Fitting a minibinder to a HIT domain-containing protein

The target, a HIT domain-containing protein, presents aromatic and aliphatic side chains among glutamines, carboxylates and exposed backbone groups. A binder at such a site must cover nonpolar surface while replacing the hydrogen bonds that polar groups give up when water is displaced. All structures, gains, losses and neutral results described here are computed estimates, not measurements.

Target sequence: MQRETRDDGEGRQVRGPDGLQRLWTPHRMAYIKGENKPHGSGPDDGCPFCRAPQLSDPEGLVLARGKTAFALLNLYPYNSGHLMVCPYRHVADYTELNEDETAEIAALTQAGITALRSAYGAQGFNVGMNLGEAAGAGIAAHLHQHVVPRWGGDTNFMPIVGQTKVLPQLLGQTREQLVAHWPKS

Starting binder sequence: GLTEEEFEELERLFFEGIEQHLREHGNINIGYAEMRAFVEERAPEIVAKLTPKQFAELLIYFQAAYKERHQ

Structure prediction before any mutation:
């Protein structure tokens, strides 16, 4: 279940002189209610990373599909363009990835970085995994590598996300833009 | 920040850039560099008030708004 943190209040405030600042307000990460409990079998239909590739690309927010791994948008974006790369296999231990999975995760990460630069002019990136709950993984049972775009010197977002009535359309258009700019190889 | 007039002008320019891209390429998914060049040439004073991040996020916003109004 997707949960918005607090942004669906009445978002029709008039844009004043600081309207752009109010459109892009950074907010704390929304806590996603636990999908951490596998049912004791292989793919877990309660796992969002197992479920997403079983949906259509628009419904799963899927950006690209490899043979062993895929890329998708973050389901709870407070930061536009934040994407993840995951193996299809429901695996928690990075040391258990096979060579095809590791190579493909790397290749999809390169493609995602390329797409973010072309689509949105991202100037820098944080790339990495949080392995295990102690490292802050929201869903520790299924590996997912984050790719977070950055722009220099800017820690403030426009508050557009706070007016949230258009969030599904924003996620849909973000997916379409990144797909259109995804490297063709 | 931007005045209401500047924001309206920015919206008009984004839609023009999107429409040009649509005519030339068949989709509304104009990239950052092309849109920034388009808007900067026509309204450099407005673009100067935006950070690169703000510009990127406006691109998402105006593409979604364009799609909702025209598709």
């Amino acid at each position: 279940m997707q949960r918005e943190t607090r942004d669906d209040g009445e978002g029709r405030q008039v844009r004043g002189p600081d309207g752009l600042q109010r459109l892009w307000t950074p907010h704390r990460m929304a806590y996603i209610k636990g999908e951490n409990k596998p049912h004791g079998s292989g793919p877990d239909d309660g796992c969002p990373f197992c479920r997403a590739p079983q949906l259509s690309d628009p419904e799963g927010l899927v950006l690209a599909r490899g043979k062993t791994a895929f890329a998708l948008l973050n389901l709870y974006p407070y930061n536009s363009g934040h994407l993840m790369v995951c193996p299809y296999r429901h695996v928690a231990d990075y040391t258990e990835l096979n060579e095809d999975e590791t190579a493909e995760i790397a290749a999809l990460t390169q493609a995602g970085i390329t797409a973010l630069r072309s689509a949105y002019g991202a100037q820098g990136f944080n790339v990495g995994m949080n392995l295990g709950e102690a490292a802050g993984a929201g869903i520790a049972a299924h590996l997912h590598q984050h790719v977070v775009p950055r722009w220099g010197g800017d820690t403030n977002f426009m508050p557009i996300v706070g007016q949230t009535k258009v969030l599904p359309q924003l996620l849909g258009q973000t997916r379409e833009q990144l797909v259109a700019h995804w490297p063709k190889s | 920040g931007l005045t209401e007039e500047e924001f309206e002008e920015l919206e008009r320019l984004f839609f023009e850039g999107i429409e040009q891209h649509l005519r030339e390429h068949g989709n509304i998914n104009i990239g950052y560099a092309e849109m920034r060049a388009f808007v900067e040439e026509r309204a450099p004073e407005i673009v100067a008030k935006l950070t690169p991040k703000q510009f990127a996020e406006l691109l998402i916003y105006f593409q979604a708004a364009y799609k909702e109004r025209h598709q």

The 71-residue binder meets the target mainly in two places. Its residues 29 to 32 make backbone hydrogen bonds to target Ser118, Ala119, Gln177 and His181, while its fourth helix lies against target Tyr120, Trp151, Leu170 and Gln173. Each candidate is made from the baseline, the best design so far, and its changes carry forward only if it improves on that design.

Applied to the starting baseline, p.Tyr32Leu/p.Leu50Arg/p.Pro52Phe is predicted to be binding-neutral. Leu32 keeps the backbone bond to target Ala119 and the contact with Tyr120, but loses target Ser118 and Gly121. Arg50 finds no lasting partner, and Phe52, like proline, only grazes the target. The aromatic ring at binder position 32 seems dispensable in this combination.

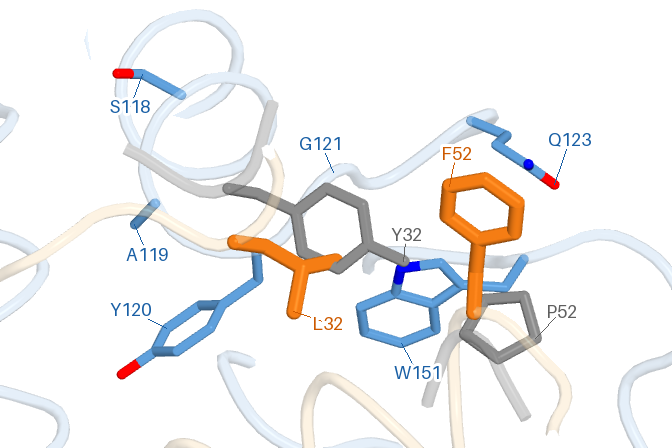
The changes p.Tyr32Leu/p.Pro52Phe near target Ala119, Tyr120 and Trp151, with old side chains gray, new ones orange and target residues blue. These views use one predicted model apiece and draw its polar contacts as dashes; only those that persist from model to model count as bonds in the text.

Once p.Ile18Met/p.Glu57Asp/p.Leu59Lys/p.Gln63Glu is made, the binder is expected to grip about as tightly as the baseline. On the fourth helix, Asp57, Lys59 and Glu63 hydrogen-bond to target Ser80, Ala119 and Tyr120, respectively. Binder residues 29, 30 and 32 each lose an existing hydrogen bond, so gains and losses may cancel.

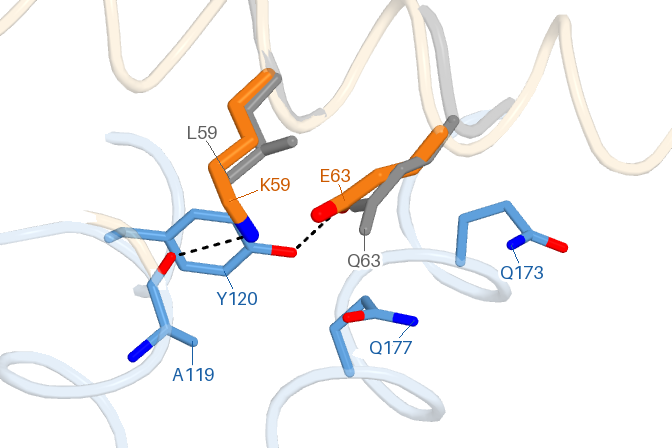
The changes p.Leu59Lys/p.Gln63Glu beside target Ala119, Tyr120, Gln173 and Gln177.

Next to the baseline, the p.Pro52Ser/p.Gln54Met/p.Glu57Asp candidate is predicted to bind better. Early in the fourth helix, Ser52 hydrogen-bonds to target Gln123 and Asp57 to target Ser80, where their predecessors hardly made contact. Met54 trades target Met158 for Phe157, which binder Leu58 also reaches as the binder shifts. Short polar groups beside nonpolar packing appear to suit this patch, and the three changes together form the new baseline.

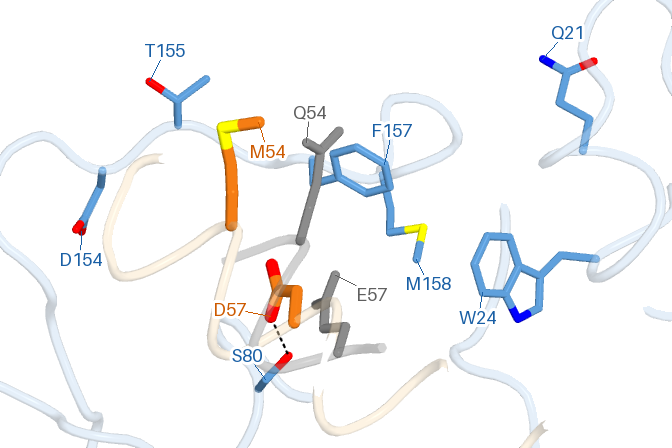
The changes p.Gln54Met/p.Glu57Asp beside target Ser80, Phe157 and Met158.

Carrying p.Ile28Val/p.Ile30Val/p.Gln63Lys, the binder is predicted to bind less readily. Val30 keeps its backbone bond to target Gln177, and Lys63 still reaches target Gln173 and Gln177. However, the binder moves, separating Asn29 from its hydrogen-bond partner, target Gln173, and Leu58 from target Phe157. These indirect losses may explain the decline.

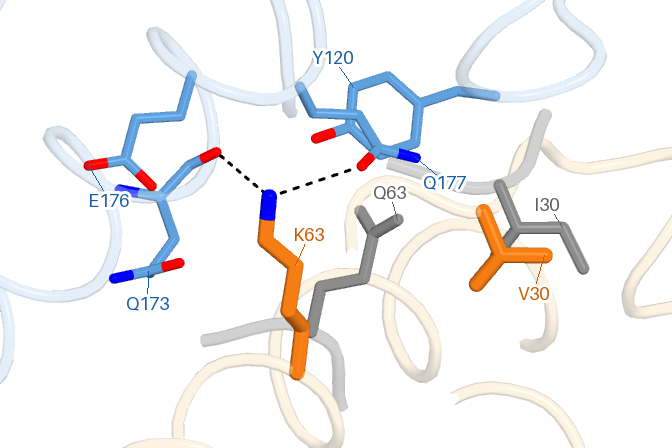
The changes p.Ile30Val/p.Gln63Lys near target Gln173, Glu176 and Gln177.

The p.Ser52Ile/p.Ala56Tyr/p.Ile60Val/p.Gln63Glu candidate is computed to bind far less tightly than the baseline. No reliable arrangement of the complex emerges. Isoleucine lacks the hydroxyl that Ser52 offers target Gln123, and tyrosine may crowd the space Ala56 occupies against target Tyr120 and Trp151, but neither effect is isolated.

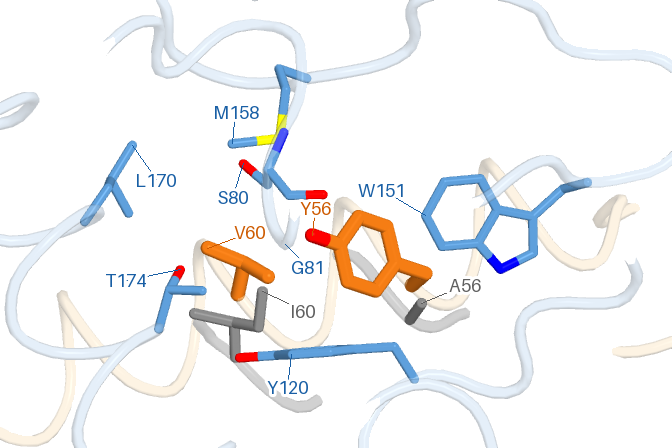
The changes p.Ala56Tyr/p.Ile60Val with target Tyr120, Trp151 and Leu170.

By prediction, p.Asn29His probably makes no difference to binding. This loop residue exchanges a hydrogen bond to target Gln173 for one to Gln177 and adds contact with target Glu176. Its backbone bond to target His181 survives, and the exchange appears even.

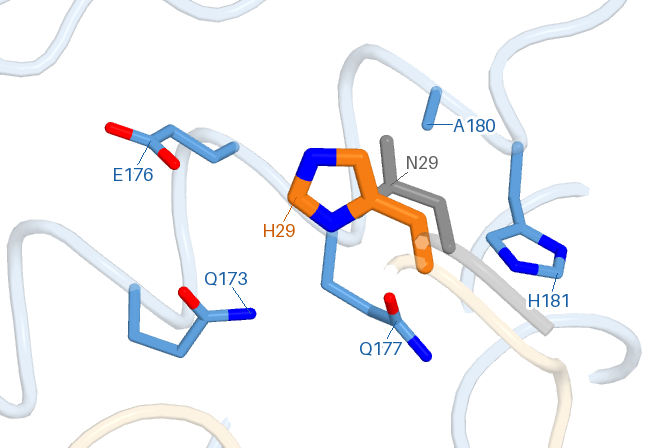
The change p.Asn29His among target Gln173, Glu176, Gln177 and His181.

Applied to the baseline, p.Ile28Met/p.Gly31Ala/p.Gln63Met is predicted to disfavor binding. Met63 rests against target Gln173 and Gln177 without glutamine's hydrogen bonds, and Met28 makes no lasting contact. Ala31 adds a methyl group between backbone-bonded neighbors. Either lost polar pairing or loop strain could contribute.

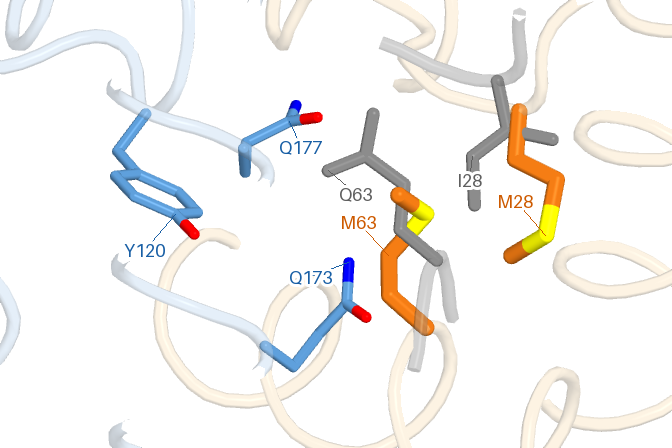
The changes p.Ile28Met/p.Gln63Met near target Tyr120, Gln173 and Gln177.

Once p.Asn29Leu/p.Tyr32Pro/p.Gln63Met/p.Glu68Phe is made, the binder is expected to grip far more loosely than the baseline. Its placement is too uncertain to assign contacts. The changes remove the side-chain amides that bond to target Gln173, and proline, having no backbone NH, may disrupt the pairing with target Ser118 and Ala119.

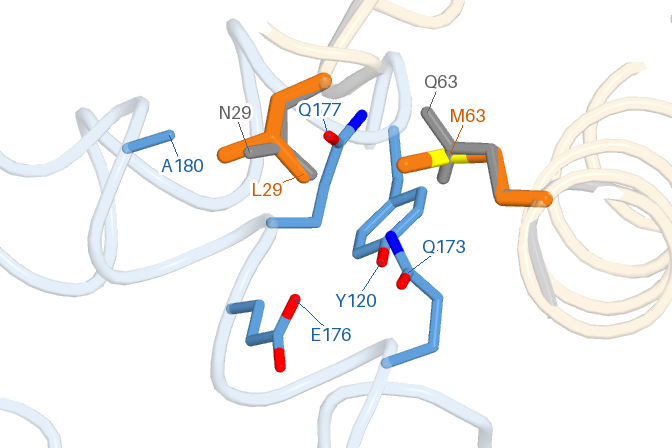
The changes p.Asn29Leu/p.Gln63Met, laid onto the earlier design's pose, near target Gln173, Gln177 and Ala180.

Next to the baseline, the p.Phe7Ile/p.Ala56Lys/p.Leu58Tyr candidate is predicted to bind much worse. Binder positions 7 and 58 both leave target Phe157, with Tyr58 moving to target Pro159, and Asp57 loses its bond to target Ser80. Lys56 still lies against target Tyr120 and Trp151, where a long, charged chain plausibly fits less comfortably than alanine.

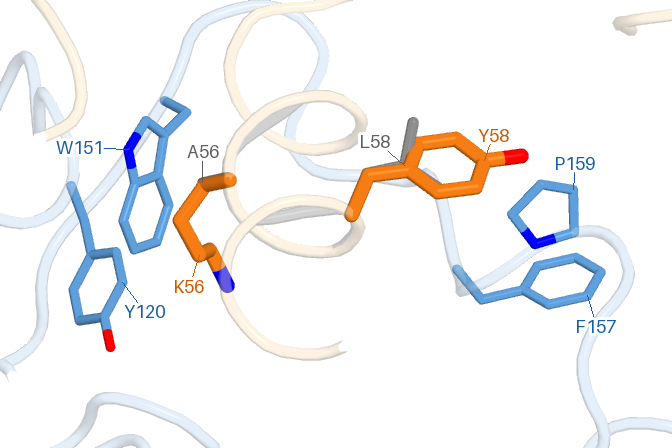
The changes p.Ala56Lys/p.Leu58Tyr beside target Tyr120, Trp151, Phe157 and Pro159.

With p.Gly31Thr, the binder is predicted to bind less readily. Neither residue makes much contact itself, yet neighboring Tyr32 loses its backbone bond to target Ser118, and Ala56 leaves target Tyr120. Glycine may permit a loop conformation that a residue with a side chain cannot easily adopt.

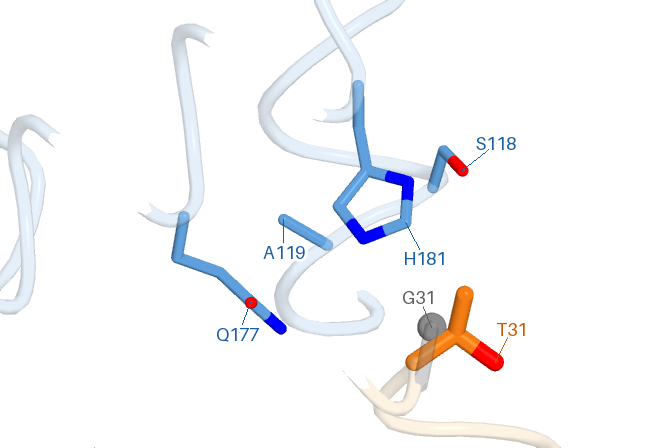
The change p.Gly31Thr near target Ser118, Ala119, Gln177 and His181.

The p.Gly31Val/p.Leu59Ala/p.Ala64Asn candidate is computed to bind far less tightly than the baseline. The complex cannot be modelled with confidence. Valine may strain the loop, while alanine removes most of the leucine side chain that rests on target Tyr120. The part played by Asn64, at a position facing target Gln173, is unknown.

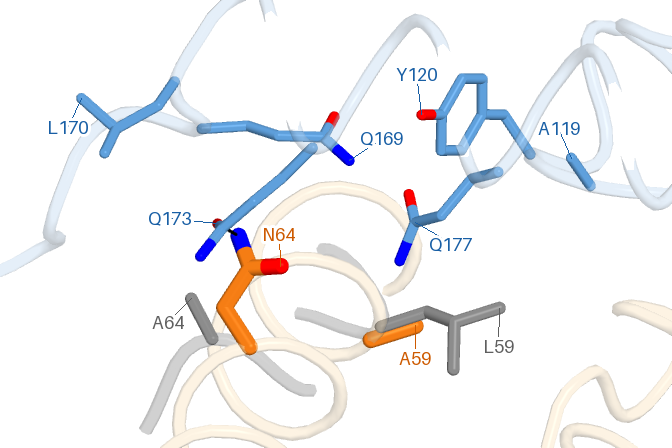
The changes p.Leu59Ala/p.Ala64Asn with target Tyr120, Leu170 and Gln173.

The change p.Ala64Ile probably leaves predicted binding as it is. The larger side chain extends this helix position's contact from target Gln173 to Gln169 and Leu170. The binder also shifts, breaking the Asp57 bond to target Ser80 and moving Leu58 from target Phe157 to target Leu20, which may offset the added packing.

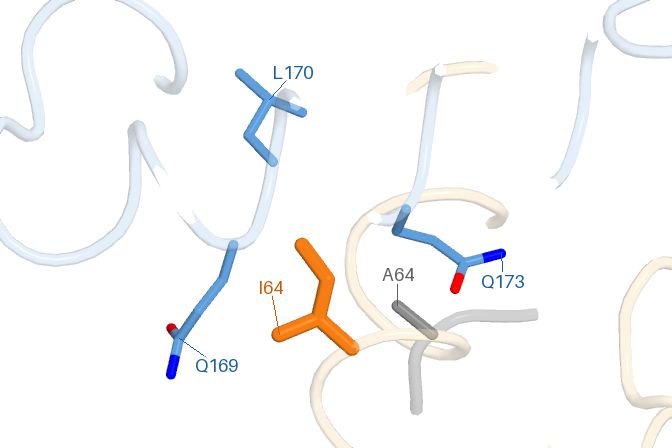
The change p.Ala64Ile beside target Gln169, Leu170 and Gln173.

Applied to the baseline, p.Lys53Arg is predicted to be binding-neutral. Arginine retains lysine's packing against target Trp151 and Asp154, adding a salt bridge to the latter and a hydrogen bond to target Asn79. These bonds may only just repay the cost of shedding water, and Leu58 also loses target Phe157.

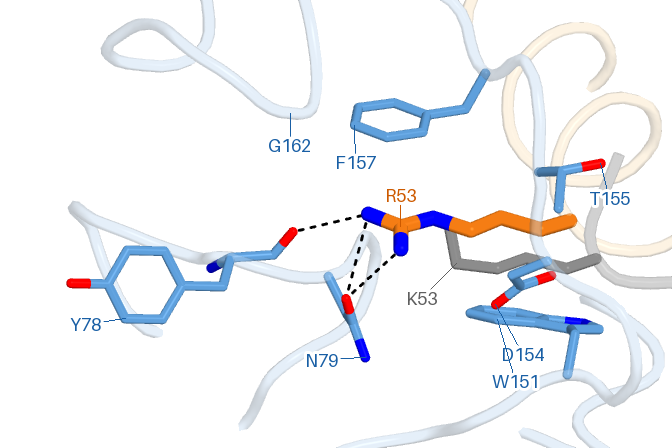
The change p.Lys53Arg beside target Asn79, Trp151 and Asp154.

Once p.Phe7Leu/p.Asn29His/p.Gln63His/p.Ala64Ile is made, the binder is expected to grip more tightly than the baseline. Leu7, in the first helix, meets target Leu20 instead of Phe157. His63 gives up glutamine's hydrogen bonds but joins Ile60 and Ile64 around target Gln173, while His29 bonds to target Gln177. Broader packing along this target helix may be the benefit. Since His29 and Ile64 are each neutral alone, the gain seems to need the other changes or their combination. All four enter the baseline.

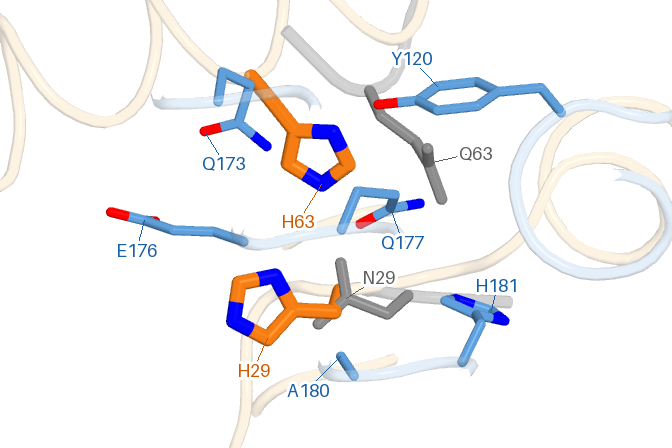
The changes p.Asn29His/p.Gln63His near target Gln173, Glu176, Gln177 and His181.

Next to this new baseline, the p.Gly31Thr candidate is predicted to bind much worse. Threonine again only brushes the target, and Ser52 even gains contact with target Trp151. The contacts do not explain the loss, although it fits a conformational need for glycine.

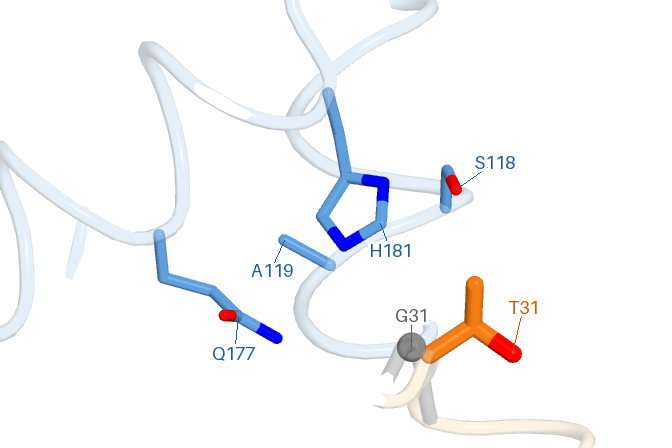
The change p.Gly31Thr with target Ser118, Ala119, Gln177 and His181.

Bearing p.Glu4Arg/p.Ile30Leu/p.Lys53Ala, the binder is predicted to bind less readily. Arg4 stays off the interface, Leu30 keeps its backbone bond to target Gln177, and Ala53 still touches target Trp151 and Asp154. The contacts offer no clear cause, though removing a positive charge beside that aspartate may matter.

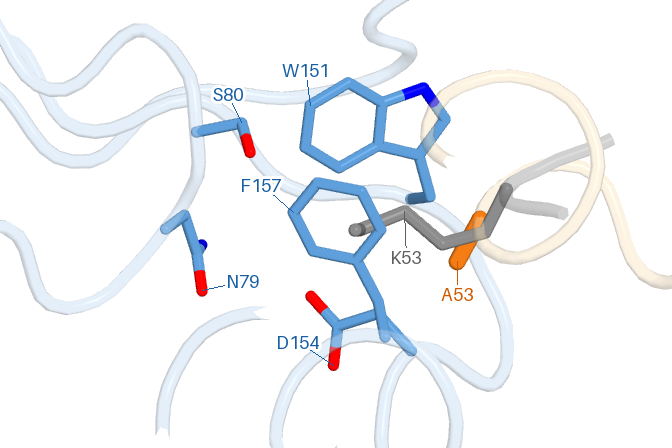
The change p.Lys53Ala beside target Asn79, Trp151 and Asp154.

The p.His70Asn candidate is computed to bind more tightly than the baseline, and replaces it. Neither side chain has a lasting target contact at this end of the fourth helix. The binder shifts and Ser52 settles against target Trp151, but the contacts leave the gain largely unexplained.

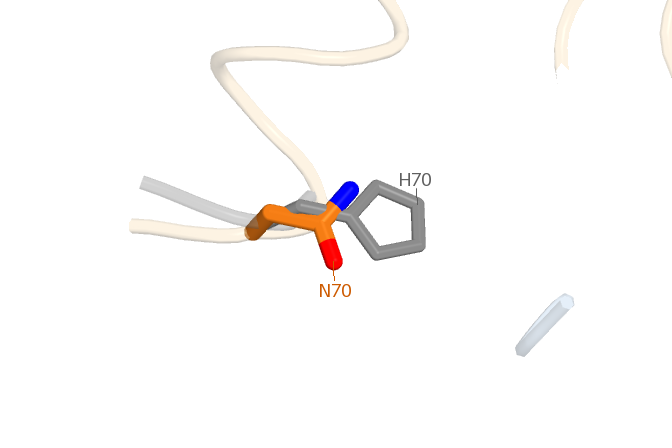
The change p.His70Asn, with the old binder laid onto the new pose and no target residue close enough to draw.

This candidate is the best overall and is predicted to bind far better than the starting design, with a confidently modelled interface. It carries p.Phe7Leu/p.Asn29His/p.Pro52Ser/p.Gln54Met/p.Glu57Asp/p.Gln63His/p.Ala64Ile/p.His70Asn.

Final binder sequence: GLTEEELEELERLFFEGIEQHLREHGNIHIGYAEMRAFVEERAPEIVAKLTSKMFADLLIYFHIAYKERNQ

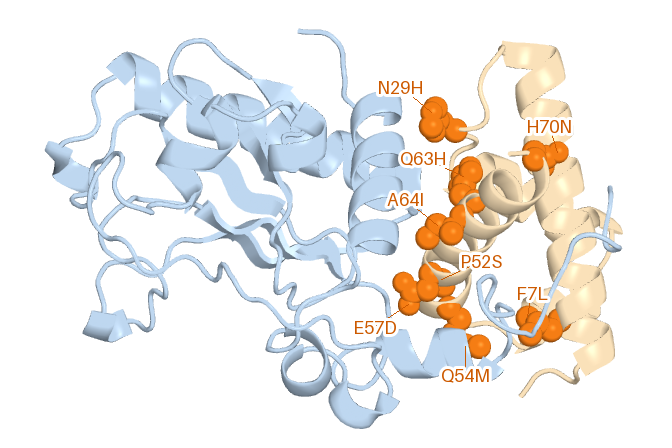
The whole final complex, with the target pale blue, the binder pale orange and side chains that differ from the start as orange spheres.

The predictions favor a binder whose residues 29 to 32 keep their backbone bonds to target Ser118, Ala119, Gln177 and His181, with glycine at position 31. On the fourth helix, they favor short polar side chains at 52 and 57 for target Gln123 and Ser80, and a long basic one at 53 against target Trp151. A small residue at 56 and aliphatic ones at 59 and 60 cover target Tyr120, while nonpolar residues at 54 and 58 meet target Trp24 and Leu20. Farther along, binder Tyr61, His63 and Ile64 cover the patch formed by target Gln169, Leu170 and Gln173, and binder Lys67 and Glu68 pair with target Glu176 and Gln169.

The predictions argue most clearly against replacing binder Gly31. They also discourage bulk or charge at 56 and proline at 32, although those changes appear only alongside others. Extra contacts at a single position do not by themselves ensure better predicted binding, particularly when the binder shifts and gives up others.